The target is the divalent-cation tolerance protein CutA from Actinomycetes.

Target sequence: MCDDVQPTAAEFVTVQTTVEDEPQAERLAAALLDAGLGACVQVSAVRSFYRWKGEVHDDPEQLLTVKTTAAAVPGIKELLTRDHPYEEPELIVQPILDGSPGYLGWVRENTIAPA

Starting nanobody, numbered sequentially along the chain: QVQLVESGGGPVEAGGSLRLSCAASGRISSSINLAWFRQAPGKEREFLSVLRWRKNVPSIADSVKGRFTMSRDPAKITVYLQMNGLKPEDTAVYYCAAVENPYRRSNYKPSDFDDWGQGTQVTVSS

Co-folded model of the target and the binder:
């Protein structure tokens, strides 16, 4: 049996994705909350610099940061595949290494548990 | 290559309405973005709207929001530009454009698009 190369899987994570504008961010945040897939969705204005077709672009976007559990990630991936306005959106999962017990407890209470 | 054919242009009185169509054919992926631009005499091409085909997500330029809407016919690869409350300053050649961009970072400049139709003339009389 192969050993798990990750010594401890994080119970809590953030999930990041970007959309074009505030209305898209609001709709996606509402969908995530309604599905119980995160306790909080923070929306930030960002500027995205990236290369595409040989040119550098500078675009305003809205960054969503979902405070959630690792158990919710498969559902978030499914929701984003279905509802995200982009075909190949940013979807990055980052572990929460530590946090206040009260806040993390609140995240657990407000995120749907897997069956 | 994607081939684009615009139709529905012509003369119209100020305050009137017109619906443009753009039929797309050729090698088309589900990640295609279809856009409307216009070019008035002596002006640069102006972005009007873009639709992400698979997700059916339209974006409309602020300058025409409330008067112009973009939609599609899901039965075939055709997009429409419904233009209401037309003004003489809307007189232009209207172009359909296409690009494959699954990432949807921003496609608002003419140089972002790979394929273009021949254009259809819209003339708004006072």
């Amino acid at each position: 049996m192969c050993d798990d190369v990750q010594p401890t899987a994080a119970e809590f994570v953030t999930v990041q994705t970007t959309v074009e504008d505030e209305p898209q961010a609001e709709r996606l945040a509402a969908a995530l909350l309604d599905a119980g897939l995160g306790a909080c969705v923070q929306v930030s204005a960002v500027r995205s610099f990236y290369r595409w077709k040989g040119e550098v672009h500078d675009d305003p976007e809205q960054l969503l940061t979902v405070k959630t559990t690792a158990a919710a990630v498969p559902g978030i991936k499914e929701l984003l595949t279905r509802d995200h306005p982009y075909e190949e959106p940013e979807l990055i999962v980052q572990p929460i290494l530590d946090g206040s017990p009260g806040y993390l407890g609140w995240v657990r209470e407000n995120t749907i548990a897997p069956a | 290559q994607v081939q684009l054919v615009e139709s529905g242009g012509g003369p119209v009185e100020a305050g009137g309405s017109l619906r443009l169509s753009c039929a797309a054919s050729g090698r088309i992926s589900s990640s295609i973005n279809l856009a409307w631009f216009r070019q008035a005499p002596g002006k640069e091409r102006e972005f009007l709207s873009v639709l992400r085909w698979r997700k059916n997500v339209p974006s409309i330029a602020d300058s025409v929001k409330g008067r112009f809407t973009m939609s599609r016919d899901p039965a075939k690869i055709t997009v429409y530009l419904q233009m209401n409350g037309l003004k003489p300053e809307d007189t232009a050649v209207y172009y359909c454009a296409a690009v494959e961009n699954p990432y949807r970072r921003s496609n608002y400049k003419p140089s972002d698009f790979d394929d273009w139709g021949q254009g259809t003339q819209v003339t708004v009389s006072s």

All structures and binding effects described here are computed predictions, not measurements.

The first design puts lysine in place of Ser31 in the binder's CDR1, and the prediction, in short, is no change in binding. Serine only grazes the target's Glu87, whereas lysine rests against it and forms a salt bridge with Glu88. The binder's Tyr108 meanwhile loses its hydrogen bond to target Glu20, which may offset the new attraction. The starting design remains the reference, the best so far.

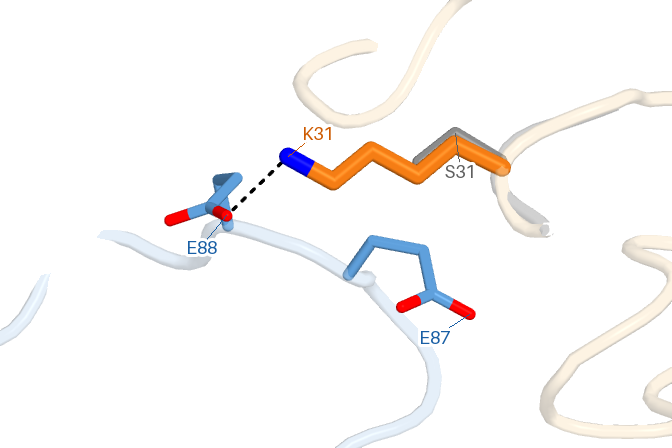
Lysine in place of Ser31 near Glu87 and Glu88, with the old side chain gray, the new one orange and target residues blue. Each close-up shows one of several predicted models, with close polar atoms joined by dashes; the text goes by what most predictions agree on, which may be fewer bonds.

Here proline in place of Arg104 and leucine in place of Lys109, both in CDR3, lower predicted binding. In the reference, Arg104 lies against the target's Tyr86 and Lys109 pairs with its Glu55. The variant has no reliable pose, so neither edit can be singled out, and both are dropped.

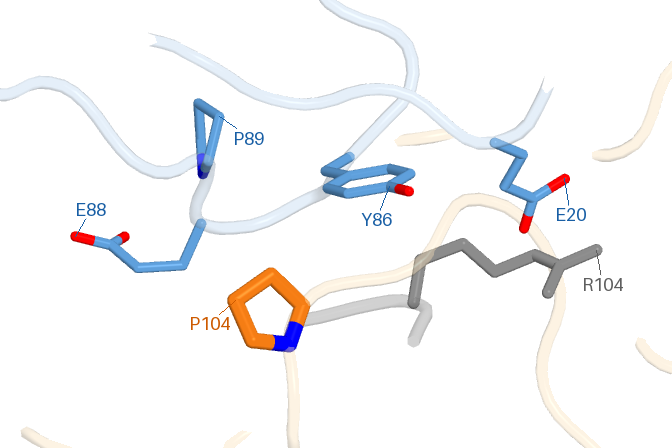
Proline in place of Arg104, with target Glu20, Tyr86, Glu88 and Pro89.

For histidine in place of Arg104 alone, the predicted result is a gain. The side chain leaves the target's Tyr86 and settles against Tyr50 and Trp52. A compact ring plausibly suits these aromatic neighbours better than a long, flexible arginine. This design becomes the reference.

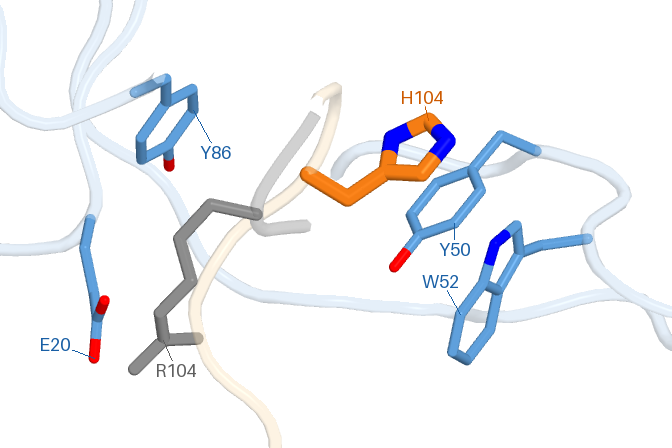
Histidine in place of Arg104, with target Glu20, Tyr50, Trp52 and Tyr86.

Lysine in place of Asn107 in CDR3 greatly weakens predicted binding. Asparagine rests on the target's Trp52, but the lysine variant cannot be placed with confidence, leaving the cause unclear. The reference stands.

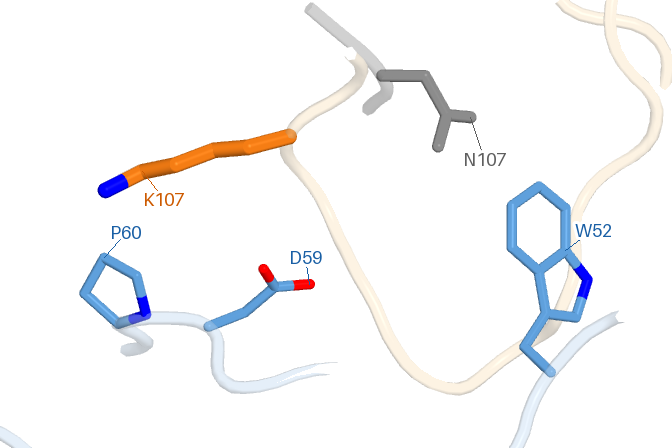
Lysine in place of Asn107, laid onto the earlier design's pose, with target Trp52, Asp59 and Pro60.

The short version for aspartate in place of Asn101 and phenylalanine in place of Pro102 is likely much worse binding. In the reference, Asn101 touches the target's Trp52, and Pro102 makes backbone-to-backbone hydrogen bonds with its Glu87 and Glu88. No dependable pose emerges. Removing proline may loosen CDR3, or the acidic surface may repel aspartate. Neither edit is kept.

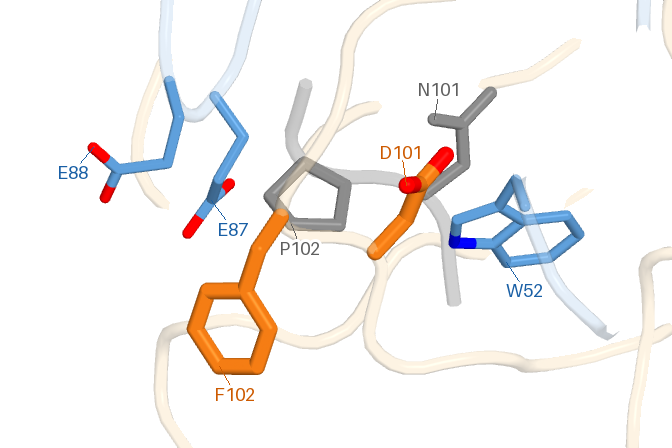
Aspartate in place of Asn101 and phenylalanine in place of Pro102, with target Trp52, Glu87 and Glu88.

Here tyrosine in place of Ser31 raises predicted binding. Where serine hardly reaches the target, tyrosine lies against Glu87 and Glu88 and hydrogen-bonds to Glu88. Since lysine brought no net gain, a broad ring with a polar tip seems more useful at this position than an opposite charge. This design becomes the reference.

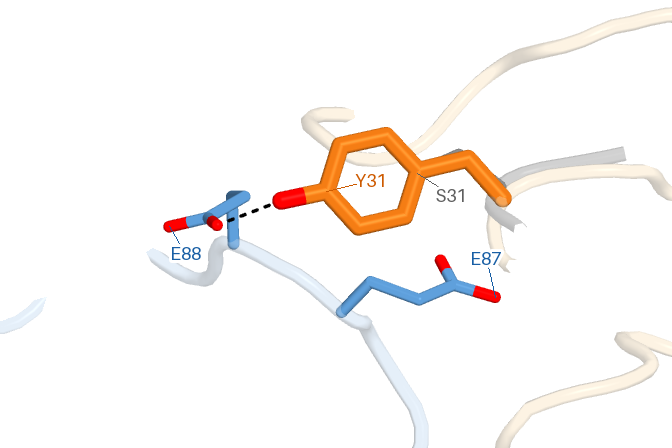
Tyrosine in place of Ser31, with target Glu87 and Glu88.

The computed call for lysine in place of Asn107, together with arginine in place of Tyr108, is a gain. Lys107 retains the contact with target Trp52 and adds a hydrogen bond to Tyr50 and a salt bridge with Asp59. Arg108 pairs with target Glu20, where tyrosine no longer had a stable contact. Elsewhere, the binder's Arg52 and Arg105 gain contacts, while its Lys55 and Asn101 lose some.

The same lysine fared far worse before Tyr31 and Arg108 were present, so its effect apparently depends on context. Both edits enter the reference, with the credit belonging to the pair.

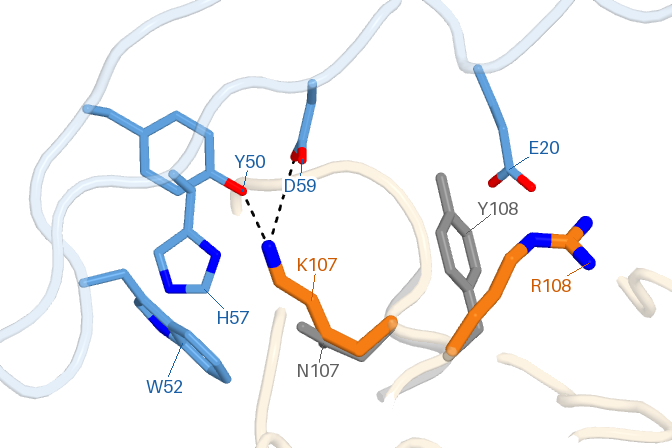
Lysine in place of Asn107 and arginine in place of Tyr108, with target Glu20, Tyr50, Trp52, His57 and Asp59.

Tryptophan in place of Val57 in CDR2 weakens predicted binding. Valine touches the target's Pro85, and tryptophan extends that contact to Gln24 and Arg27. However, the binder's Arg52 gives up a hydrogen bond to the Pro85 backbone and gains a salt bridge with target Glu20. The bulky ring may disturb its neighbour, and valine stays.

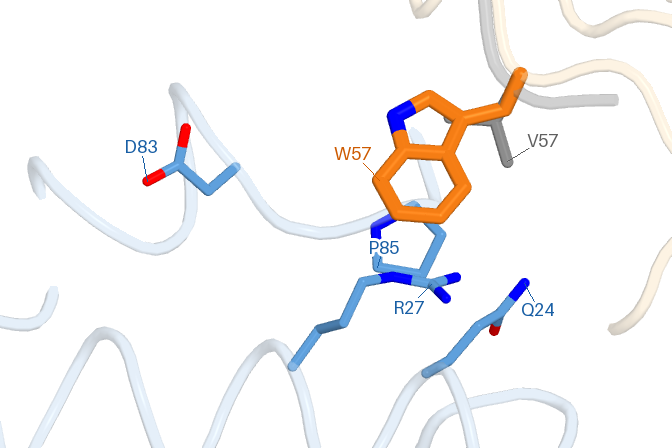
Tryptophan in place of Val57, with target Gln24, Arg27, Asp83 and Pro85.

With phenylalanine in place of Trp53 in CDR2 and leucine in place of Ser106 in CDR3, binding is likely worse. Position 53 loses its faint contact with target Glu87. Leucine keeps the backbone hydrogen bond to target Glu20 but trades serine's side-chain bond for simple packing. The binder's Arg54, Lys55 and Val57 also lose packing along target residues 85 to 87. Either edit could be responsible, and both are discarded.

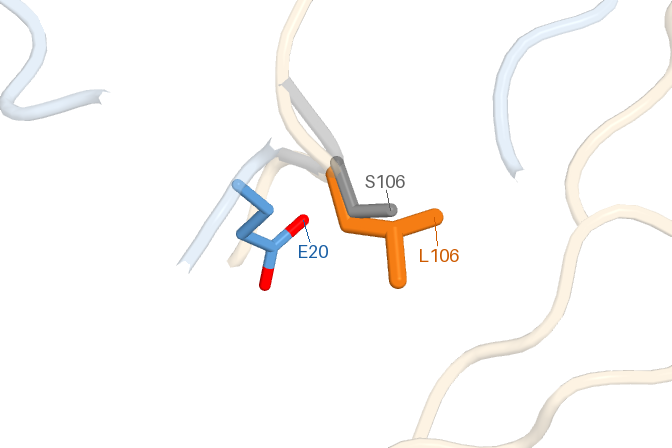
Leucine in place of Ser106, with target Glu20.

Here glycine in place of Ser30 in CDR1 keeps predicted binding about steady. Serine has no lasting contact, and glycine only brushes the target's Glu87, as expected at the edge of an interface. The binder's Arg105 loses hydrogen bonds to the backbone of target Glu20 and Pro60, at no evident cost. The reference is unchanged.

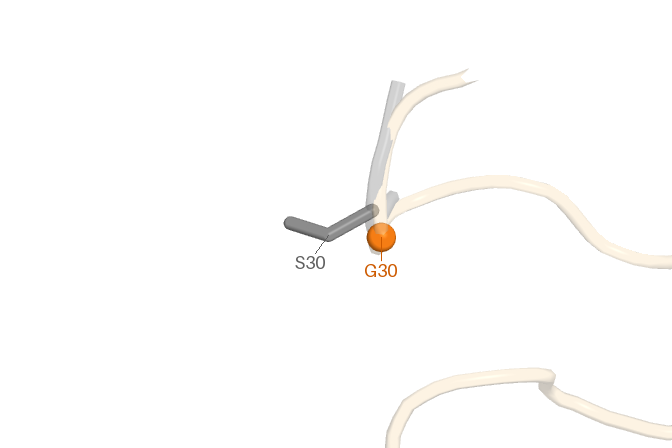
Glycine in place of Ser30, with no target residue close enough to draw.

For isoleucine in place of Lys55 in CDR2 and arginine in place of Asp112 in CDR3, the prediction is a large loss. Lys55 hydrogen-bonds to the backbone of target Thr81 and His84, which isoleucine's side chain cannot do. Asp112 touches target Trp52 and makes a backbone hydrogen bond to Lys53, whose charge might repel arginine. The variant's pose is too uncertain to test either explanation, and the edits are dropped.

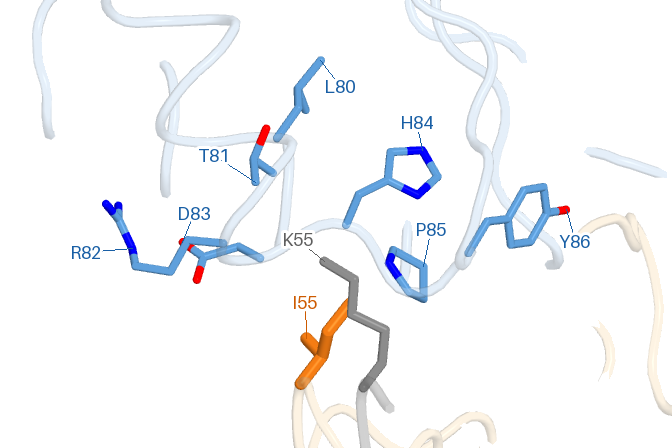
Isoleucine in place of Lys55, with target residues Leu80 through Tyr86.

Leucine in place of the binder's Arg52, in CDR2, sharply weakens predicted binding. Arginine hydrogen-bonds to the target's Pro85 backbone, lies along Tyr86 and Glu87, and forms a salt bridge with Glu87. Leucine scarcely reaches these residues, and the binder's Lys55 loses its packing on them too, despite a new hydrogen bond to the Tyr86 backbone. Arginine's length and charge appear to anchor the loop, and it stays.

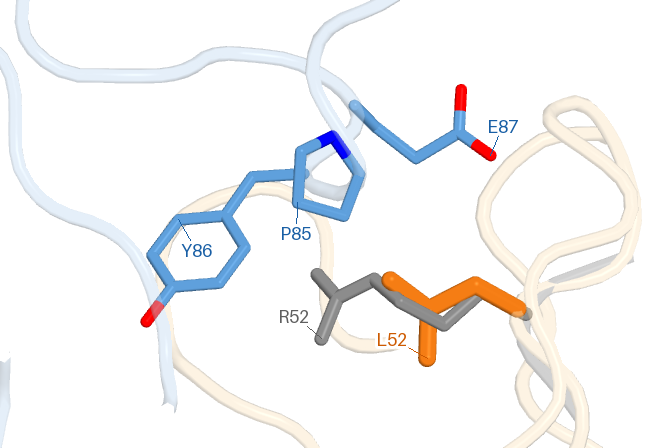
Leucine in place of Arg52, with target Pro85, Tyr86 and Glu87.

The short version for phenylalanine in place of Asn101 is likely better binding. Asparagine by now only skims the target's Trp52 and Glu87, whereas phenylalanine sits against Tyr50 and Trp52. The binder's His104 shifts from Trp52 to a hydrogen bond with target Glu61. The new ring probably covers the aromatic patch while histidine takes a polar partner. This design becomes the reference.

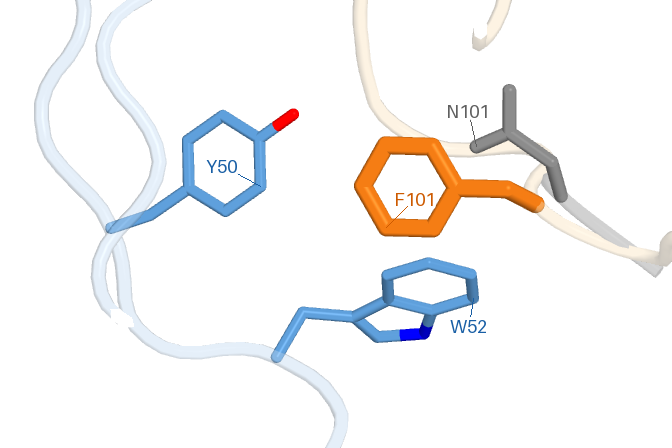
Phenylalanine in place of Asn101, with target Tyr50 and Trp52.

Here proline in place of Arg52 and alanine in place of Glu100 lower predicted binding greatly. Proline loses the salt bridge with target Glu87 and the packing on Tyr86, while CDR3 position 100 merely grazes target Trp52 either way. The leucine result makes arginine's removal the likelier cause, though alanine may contribute. Neither edit is kept.

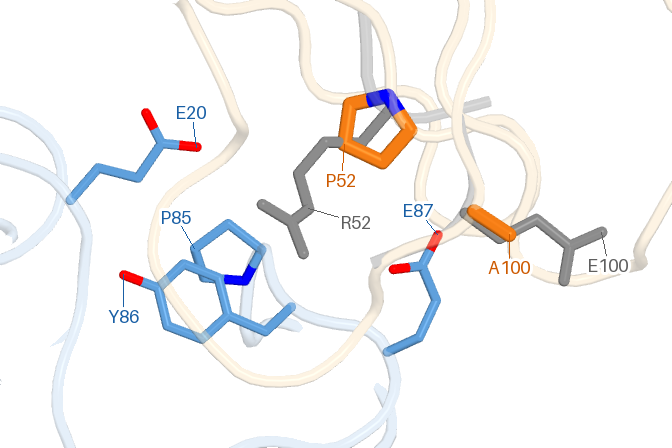
Proline in place of Arg52 and alanine in place of Glu100, with target Glu20, Pro85, Tyr86 and Glu87.

The computed call for serine in place of Trp53 and tyrosine in place of Arg105 is a large loss. Trp53 makes little contact, though it may support CDR2. Arg105, in CDR3, lies among the target's Glu20, Asp59, Pro60 and Glu61, an acidic setting suited to its charge. Without a credible pose for the variant, the two effects cannot be separated. The reference stands.

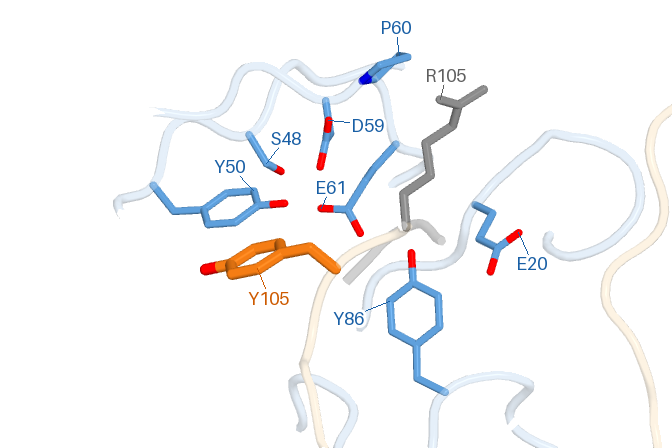
Tyrosine in place of Arg105, with target Glu20, Ser48, Tyr50, Asp59, Pro60, Glu61 and Tyr86.

The best design overall carries Tyr31, Phe101, His104, Lys107 and Arg108. It has a confidently modelled interface and is predicted to bind far better than the start.

Its sequence is: QVQLVESGGGPVEAGGSLRLSCAASGRISSYINLAWFRQAPGKEREFLSVLRWRKNVPSIADSVKGRFTMSRDPAKITVYLQMNGLKPEDTAVYYCAAVEFPYHRSKRKPSDFDDWGQGTQVTVSS

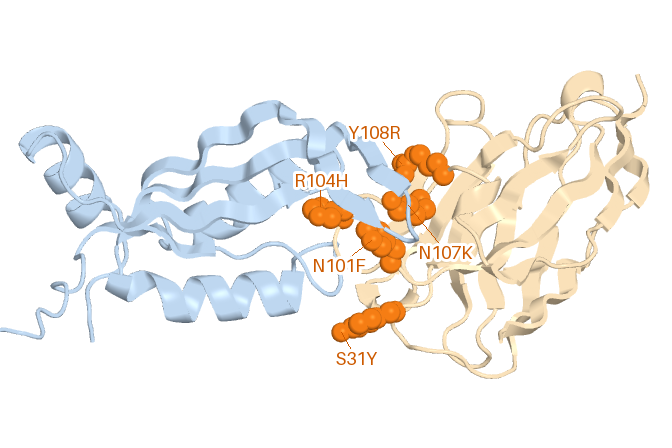
The final complex, with the target pale blue, the binder pale orange and the changed side chains as orange spheres.

Against this target, the predictions favor rings at binder positions 101 and 104, beside the target's Tyr50 and Trp52, and tyrosine at 31, over its Glu87 and Glu88. They favor arginine at binder position 52, paired with target Glu87, and, as a combination, Lys107 and Arg108 facing target Asp59 and Glu20. The binder's Lys55, Pro102, Arg105 and Ser106 also carry the modelled interface through hydrogen bonds and are worth retaining, although each was changed only alongside another residue.

The predictions disfavor a short nonpolar side chain at binder position 52, tryptophan's bulk at 57, and lysine at 107 without the accompanying edits. Added contacts and opposite charges seem to help only when the surrounding loops keep their fit.